Client: Which surface of the target, a SnoaL-like domain-containing protein from Paraburkholderia, does this nanobody cover?

Target: MNDRQMREVLDAHWRASSAGNLDAEHDIYADGVVCEYPQSGERIVGRSNLQALRGYHPDKPSGFGVRRIQGSGNLWVTEYTIDYKTQTALVVSIMEFADGKVVRETQYFSEPFDAPQWRMQWVEARR

Starting nanobody: QVQLQESGGGSVQAGGSLKLSCAASGRTDSIRAMGWFRQAPGQDREFVATIQTERDIKYADSVKGRFTISRDNAKNTGYLQMNSLKPEDTAVYYCAARERFEFYGGSDFDYWGQGTQVTVSS

A model of the two together, with the target as the first chain:
Amino acid sequence: MNDRQMREVLDAHWRASSAGNLDAEHDIYADGVVCEYPQSGERIVGRSNLQALRGYHPDKPSGFGVRRIQGSGNLWVTEYTIDYKTQTALVVSIMEFADGKVVRETQYFSEPFDAPQWRMQWVEARR
Amino acid sequence: QVQLQESGGGSVQAGGSLKLSCAASGRTDSIRAMGWFRQAPGQDREFVATIQTERDIKYADSVKGRFTISRDNAKNTGYLQMNSLKPEDTAVYYCAARERFEFYGGSDFDYWGQGTQVTVSS
């Protein structure tokens, strides 16, 4: 699969996530995928486990906002947001492919914060 | 440990306005988000609004366009401006604060105020 075809697969994956279509969302993963959450030290092993975890989420996300998808070959990175009822998460997913399927995904979750005053002289406000 | 104290509650006629305040004390530098919830008699506590940053503000559908949440970090105080009040807004309003982010979205708030009564007459 060339990079153009891979980007189309990733676009379809994030559209499925935004639509709440768990089956289509998890189609990208190999059966034995490992998903890691380094911030908690958790590992989710297996596509079935990953889909079940995401289906049991206590708050259903109302939307995903893809900022950009970058990568080539078998290594791809997506920056995006997840909207929840009382907060927004800023997320990075690092996906490693083998045979056209994701075999490892690493997710980092973060929260927005106000820009601190002490560095104002070196930054400009985001539009 | 954080303590929250609400003020600004009271009675108004429908169509009126009130501004609630929530003063935080204690380890206020650890607060990541502030929120307002309300509870009418015989009802479950209901989400009203949260503010994490000036660009990450959420409102319940029932109050959008009428209520505005804000926060003054220098004073460790949160605010809820309530305009165009309706009798169904009558409730005890609770201030809440959260120290940490939860991956899975629906995070519980760590600290709660004692509540302030808002009564809106028709």
């Amino acid at each position: 699969m060339n990079d153009r075809q891979m980007r189309e697969v990733l676009d379809a994956h994030w559209r499925a996530s935004s639509a709440g279509n768990l089956d289509a969302e998890h189609d990208i993963y190999a059966d034995g995928v490992v998903c890691e959450y380094p911030q908690s030290g958790e590992r989710i092993v297996g596509r079935s486990n990953l889909q079940a975890l995401r289906g049991y989420h206590p708050d259903k996300p109302s939307g995903f906002g893809v900022r950009r998808i970058q990568g080539s070959g078998n290594l791809w990175v997506t920056e995006y947001t997840i909207d929840y009822k009382t907060q927004t998460a800023l997320v990075v997913s690092i996906m490693e492919f083998a045979d056209g399927k994701v075999v490892r995904e690493t997710q980092y979750f973060s929260e927005p914060f106000d820009a601190p005053q002490w560095r104002m002289q070196w930054v400009e406000a985001r539009r | 440990q954080v303590q929250l104290q609400e003020s600004g509650g009271g009675s108004v006629q429908a169509g009126g306005s009130l501004k609630l305040s929530c003063a935080a004390s204690g380890r206020t530098d650890s607060i990541r988000a502030m929120g307002w919830f309300r509870q009418a008699p015989g009802q479950d506590r209901e989400f009203v609004a949260t503010i994490q940053t000036e660009r990450d503000i959420k409102y319940a559908d029932s109050v959008k366009g009428r209520f505005t949440i804000s926060r003054d970090n220098a004073k460790n105080t949160g605010y809820l401006q309530m305009n165009s009040l309706k009798p169904e807004d009558t409730a005890v309003y609770y201030c809440a604060a959260r120290e940490r982010f939860e991956f899975y979205g629906g995070s519980d708030f760590d600290y709660w105020g004692q509540g302030t009564q808002v009564t809106v007459s028709s």

Consultant: Mostly loops and the strands beside them, around target residues 83–89 and 109–114, plus Tyr37 and His57. Numbering is sequential along each chain, not an antibody scheme. All structures and outcomes here are computed: plausible, but unverified by experiment. Each candidate is compared with the template, the best design so far.

Client: What does K58T do in CDR2?

Consultant: Binder Lys58 forms a salt bridge with target Asp83, lies against Thr86 and Gln87, and hydrogen-bonds to Thr88. The candidate is expected to be a much weaker binder. It has no reliable placement; threonine probably lacks the reach and charge for Asp83.

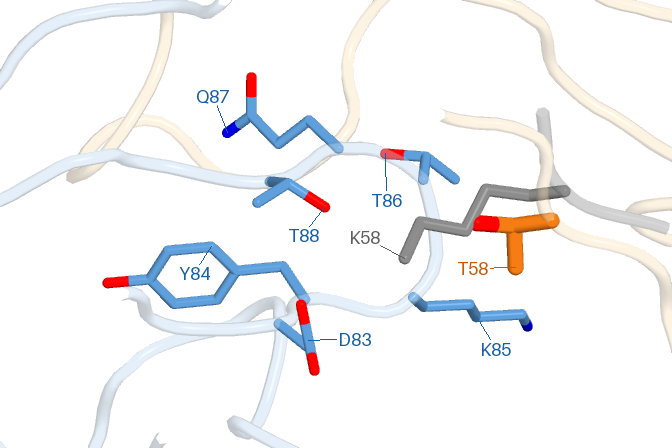
K58T beside target residues Asp83 to Thr88, with the old side chain gray, the new one orange and the target's residues blue. In every panel, a dashed line is a polar contact in that particular model; the text counts only contacts that most of the models share.

Client: And F103Y, in CDR3?

Consultant: Binder Phe103 rests against target Tyr37 and Phe109. The prediction is about level, so the template stays. Tyrosine keeps only the Phe109 contact, and its hydroxyl apparently adds little.

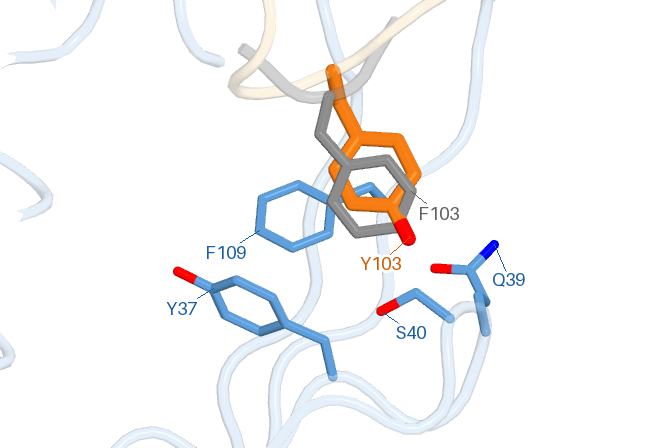
F103Y with target Tyr37 and Phe109.

Client: What about R98H+F103R?

Consultant: Besides that ring, this replaces binder Arg98, which hydrogen-bonds to target Gln87. Predicted binding is essentially unchanged. Both new side chains merely graze the target, suggesting neither original is essential in this template.

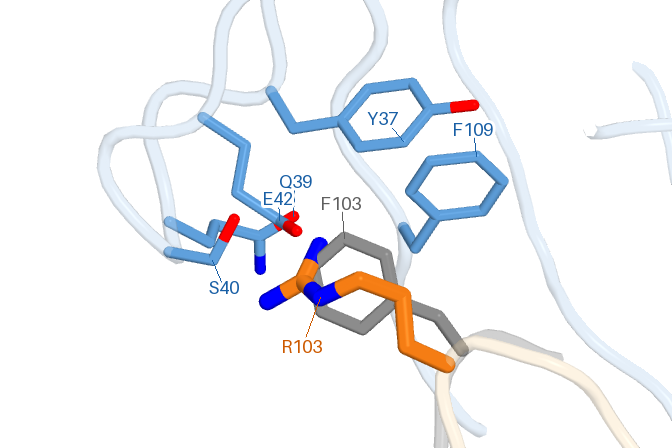
F103R with target Tyr37, Glu42 and Phe109.

Client: T53I+R55N?

Consultant: Binder Thr53 touches target Pro112, Phe113 and Asp114, while binder Arg55 sits near the like-charged target Arg126. The pair comes out behind in the prediction. Its placement is uncertain, so neither mutation can be singled out.

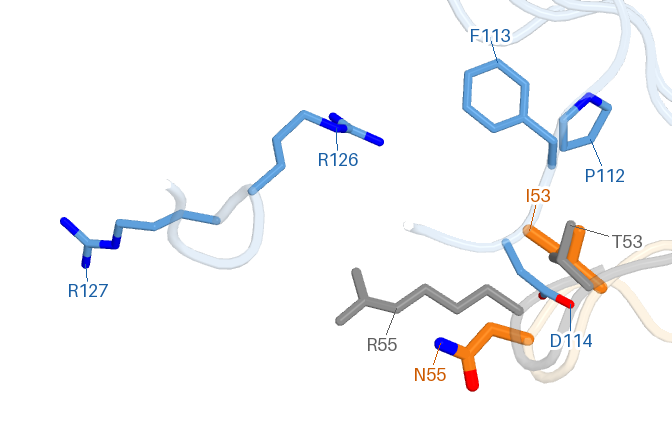
T53I+R55N with target Pro112, Phe113, Asp114 and Arg126.

Client: How does K58E fare?

Consultant: It reverses the charge of the binder lysine paired with target Asp83. A far weaker binder is expected. No dependable pose emerges, and repulsion between the acids is a plausible cause.

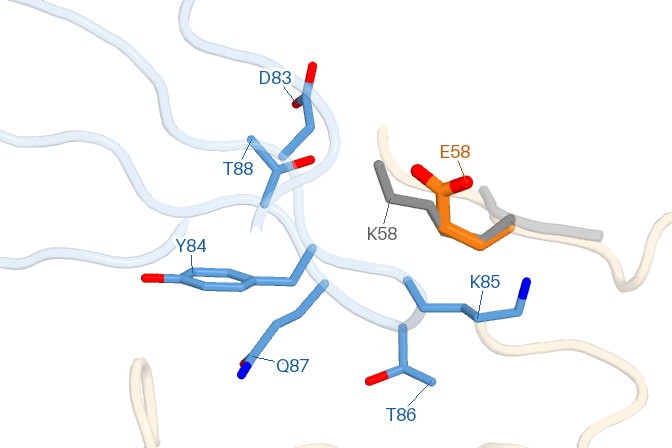
K58E with target Asp83, Thr86, Gln87 and Thr88.

Client: What happens with Y104P?

Consultant: Binder Tyr104 leans on target His57 and hydrogen-bonds to it through the backbone. This candidate comes out far ahead in the prediction and becomes the template. Proline nestles against target Tyr37, His57 and Phe109. Its compact ring probably suits that aromatic patch while stiffening CDR3.

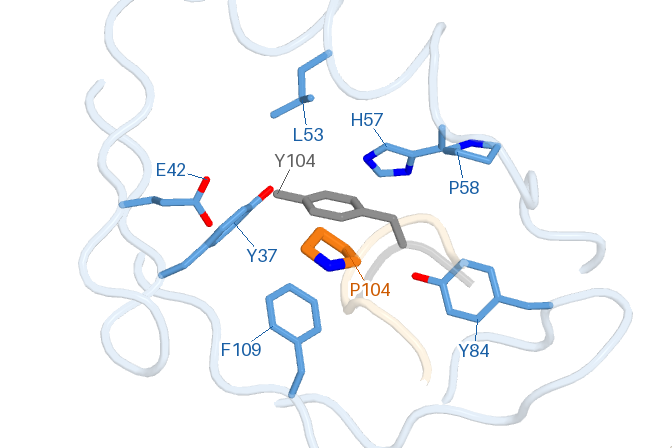
Y104P with target Tyr37, His57 and Phe109.

Client: And K58E on this template?

Consultant: Binder Lys58 still pairs with target Asp83 and runs along Tyr84 to Thr88. The mutant is expected to be a weaker binder. Glutamate hydrogen-bonds to target Thr88 but puts a like charge near Asp83, which points to the lost charge pairing.

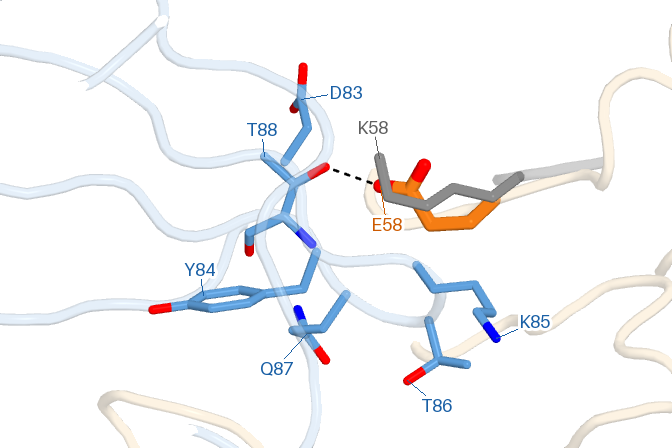
K58E with target residues Asp83 to Thr88.

Client: P104L+G105S?

Consultant: Binder Pro104 sits in the aromatic patch, and binder Gly105 makes backbone hydrogen bonds to target Asp59 and Tyr84. The prediction puts this pair behind. Leucine retains only target Tyr37, and serine just brushes Pro58. Either mutation could be unseating the loop.

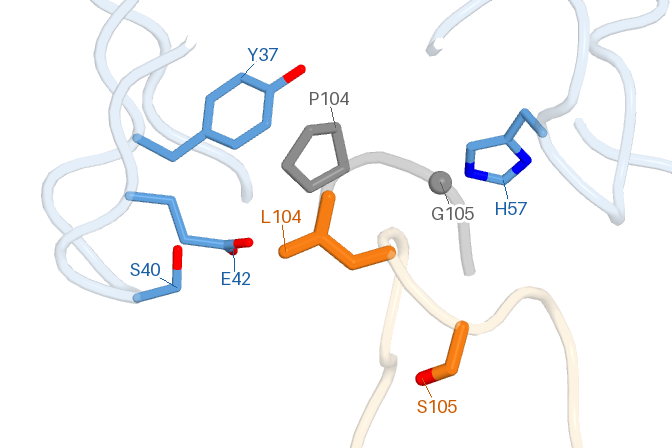
P104L+G105S near target Tyr37 and His57, with the old binder laid onto the new pose.

Client: What about F109V?

Consultant: The binder's own Phe109 touches target Thr86. With valine, a weaker binder is expected. It makes no lasting target contact, presumably being too short.

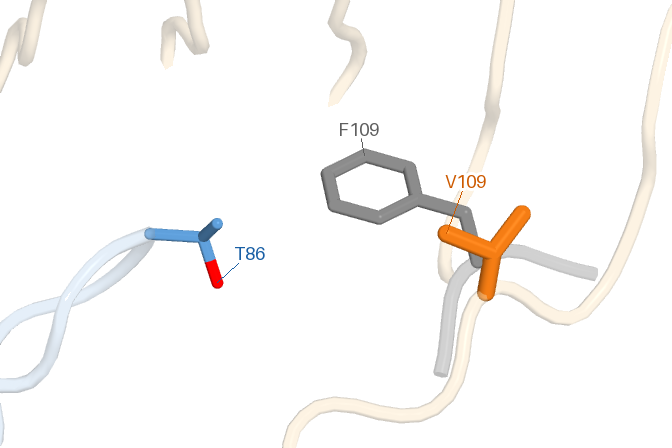
Binder mutation F109V with target Thr86.

Client: And G105A?

Consultant: This adds a methyl to the binder glycine that bonds to target Asp59 and Tyr84. It comes out behind in the prediction. Alanine keeps the Asp59 bond and meets target His57 and Pro58, but binder Phe103 leaves target Tyr84 and Gln87. The methyl may shift the loop without offering a hydrogen bond in return.

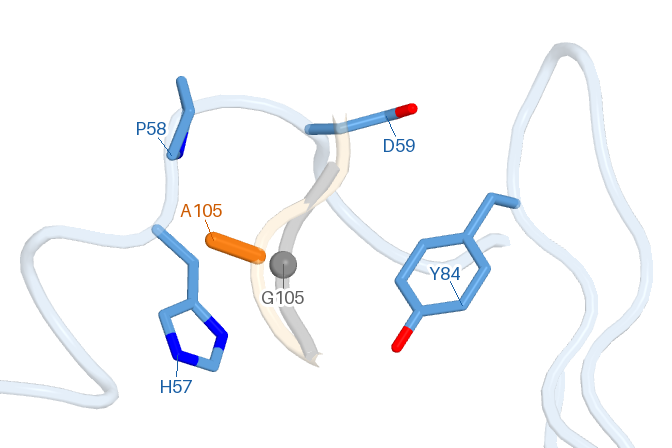
G105A with target His57, Pro58, Asp59 and Tyr84.

Client: What does Q52L+G105N do?

Consultant: It replaces the same glycine and binder Gln52, which hydrogen-bonds to target Gln87 and Glu111. The candidate is expected to be a much stronger binder and becomes the template. Leucine lies against those same residues. Asparagine keeps the Asp59 bond and adds hydrogen bonds to the backbone of target Leu53 and Tyr56, plausibly anchoring CDR3. The gain cannot be divided between the mutations.

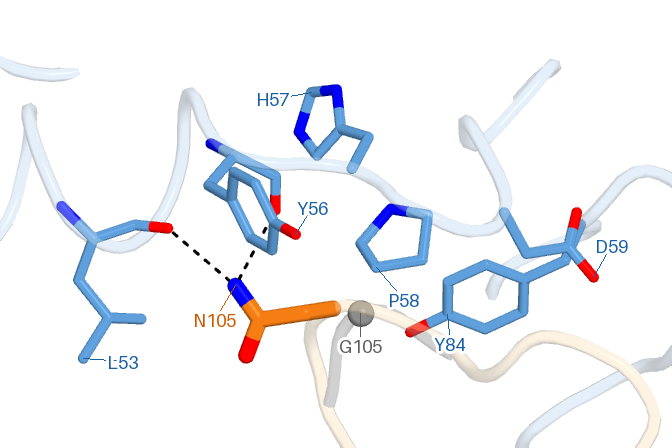
G105N with target Leu53, Tyr56, Asp59 and Tyr84.

Client: F101D?

Consultant: Binder Phe101 rests on target Asp59, Tyr84 and Gln87. The mutant falls far behind in the prediction. Aspartate hydrogen-bonds to target Gln87 and, through its backbone, Glu111, but loses Asp59 and Tyr84. A small acid probably cannot replace a broad ring among acidic neighbors.

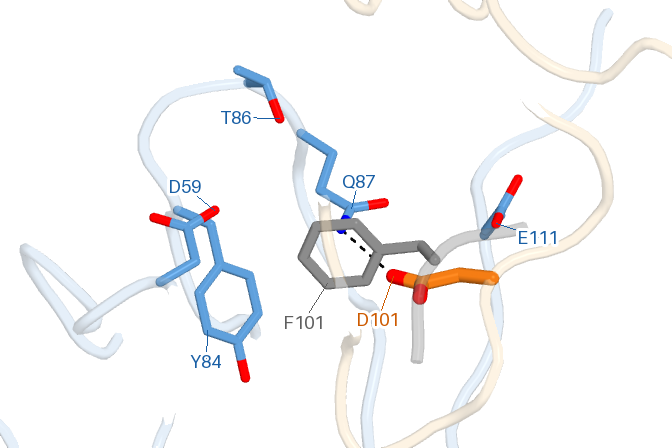
F101D with target Asp59, Tyr84, Gln87 and Glu111.

Client: How about E54F?

Consultant: Binder Glu54 makes a backbone hydrogen bond to target Asp114, despite their like charges. The prediction hardly moves, and the template stays. Phenylalanine keeps that bond and leans on Asp114, so the side chain seems to matter little.

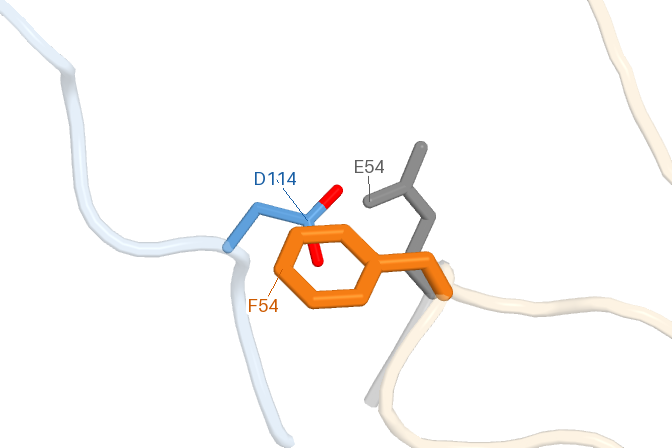
E54F with target Asp114.

Client: And N105L?

Consultant: Binder Asn105 bonds to the backbone of target Leu53, Tyr56 and Asp59. Leucine is expected to give a much weaker binder. It keeps the Asp59 bond and touches target Leu53, Tyr56 and Pro58, but its side chain cannot hydrogen-bond. The sizes being similar, asparagine's amide is probably what counts.

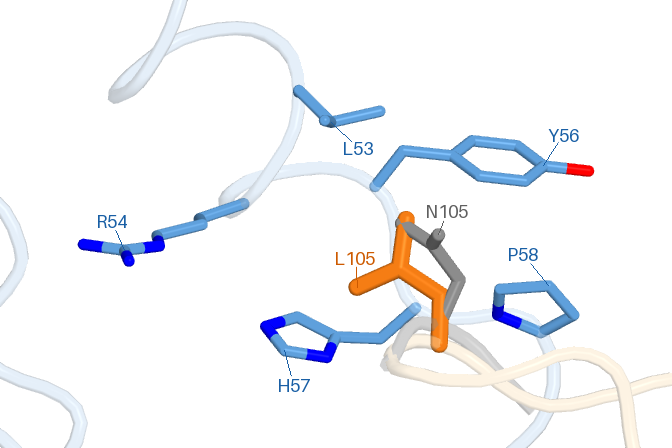
N105L with target Leu53, Tyr56 and Pro58.

Client: P104L+N105T?

Consultant: That asparagine goes along with binder Pro104, which touches target Tyr37 and Phe109 and makes a backbone bond to Tyr84. The pair lands far behind in the prediction. Leucine keeps the aromatic contacts without the bond, and threonine only skims target His57 to Asp59. Lost hydrogen bonds and a looser loop could both contribute.

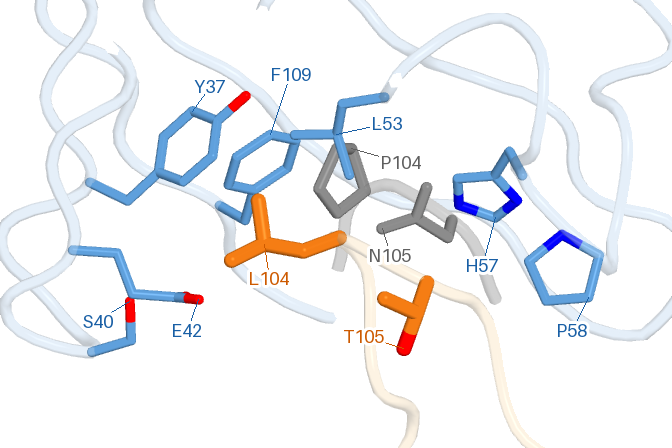
P104L+N105T with target Tyr37, Leu53, His57 and Phe109.

Client: What about L52Y+F101L?

Consultant: Binder Leu52 touches target Gln87 and Glu111; binder Phe101 covers target Asp59, Tyr84 and Gln87. The expectation is a much weaker binder. Tyrosine adds a hydrogen bond to Glu111, while the new leucine loses Asp59. These modest changes do not explain so large a drop.

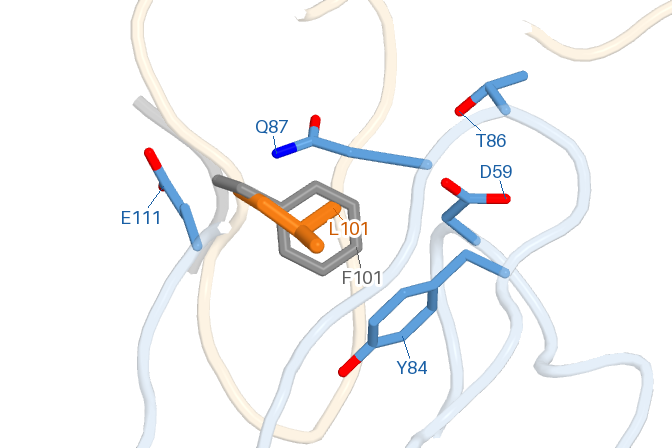
F101L with target Asp59, Tyr84 and Gln87.

Client: And D56L?

Consultant: Binder Asp56 hydrogen-bonds to the side chain and backbone of target Thr88, and touches Gln87 and Pro112. This candidate comes out behind in the prediction. Leucine retains only Pro112, suggesting Thr88 needs a polar partner.

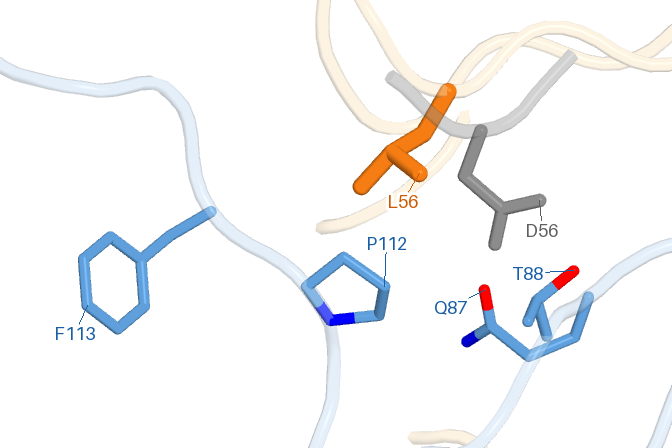
D56L with target Gln87, Thr88 and Pro112.

Client: Which design is best overall?

Consultant: The one carrying Q52L+Y104P+G105N. It is expected to be a much stronger binder than the starting nanobody, and its interface is modelled with confidence.

Its sequence is: QVQLQESGGGSVQAGGSLKLSCAASGRTDSIRAMGWFRQAPGQDREFVATILTERDIKYADSVKGRFTISRDNAKNTGYLQMNSLKPEDTAVYYCAARERFEFPNGSDFDYWGQGTQVTVSS

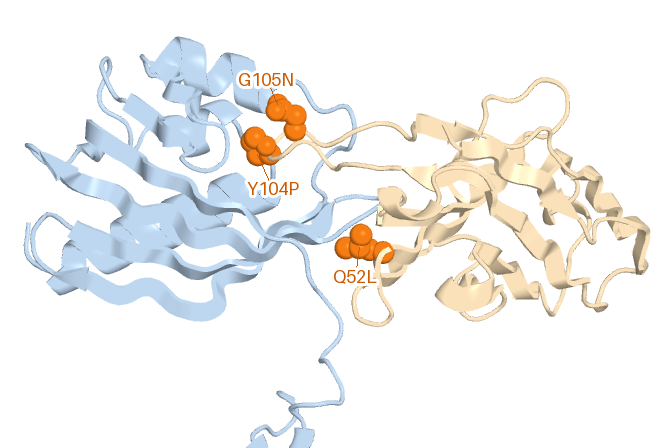
The final complex, target pale blue and binder pale orange, with the side chains changed by Q52L+Y104P+G105N as orange spheres.

Client: So what does this target want from a binder?

Consultant: In CDR2, the predictions favor Lys58 as a positive partner for target Asp83, and Asp56 to hydrogen-bond with target Thr88. In CDR3 they favor Phe101 against target Tyr84, compact Pro104 at the aromatic patch, Asn105 bonding to the backbone of target Leu53 and Tyr56, and binder Phe109 reaching target Thr86. Binder Leu52 is part of the favored design, though its own contribution is unknown. Binder positions 54 and, in the starting design, 98 and 103 look tolerant. The predictions argue against threonine or an acid at binder position 58, an acid at 101, a small side chain at 109, and nonpolar replacements at 56 or 105.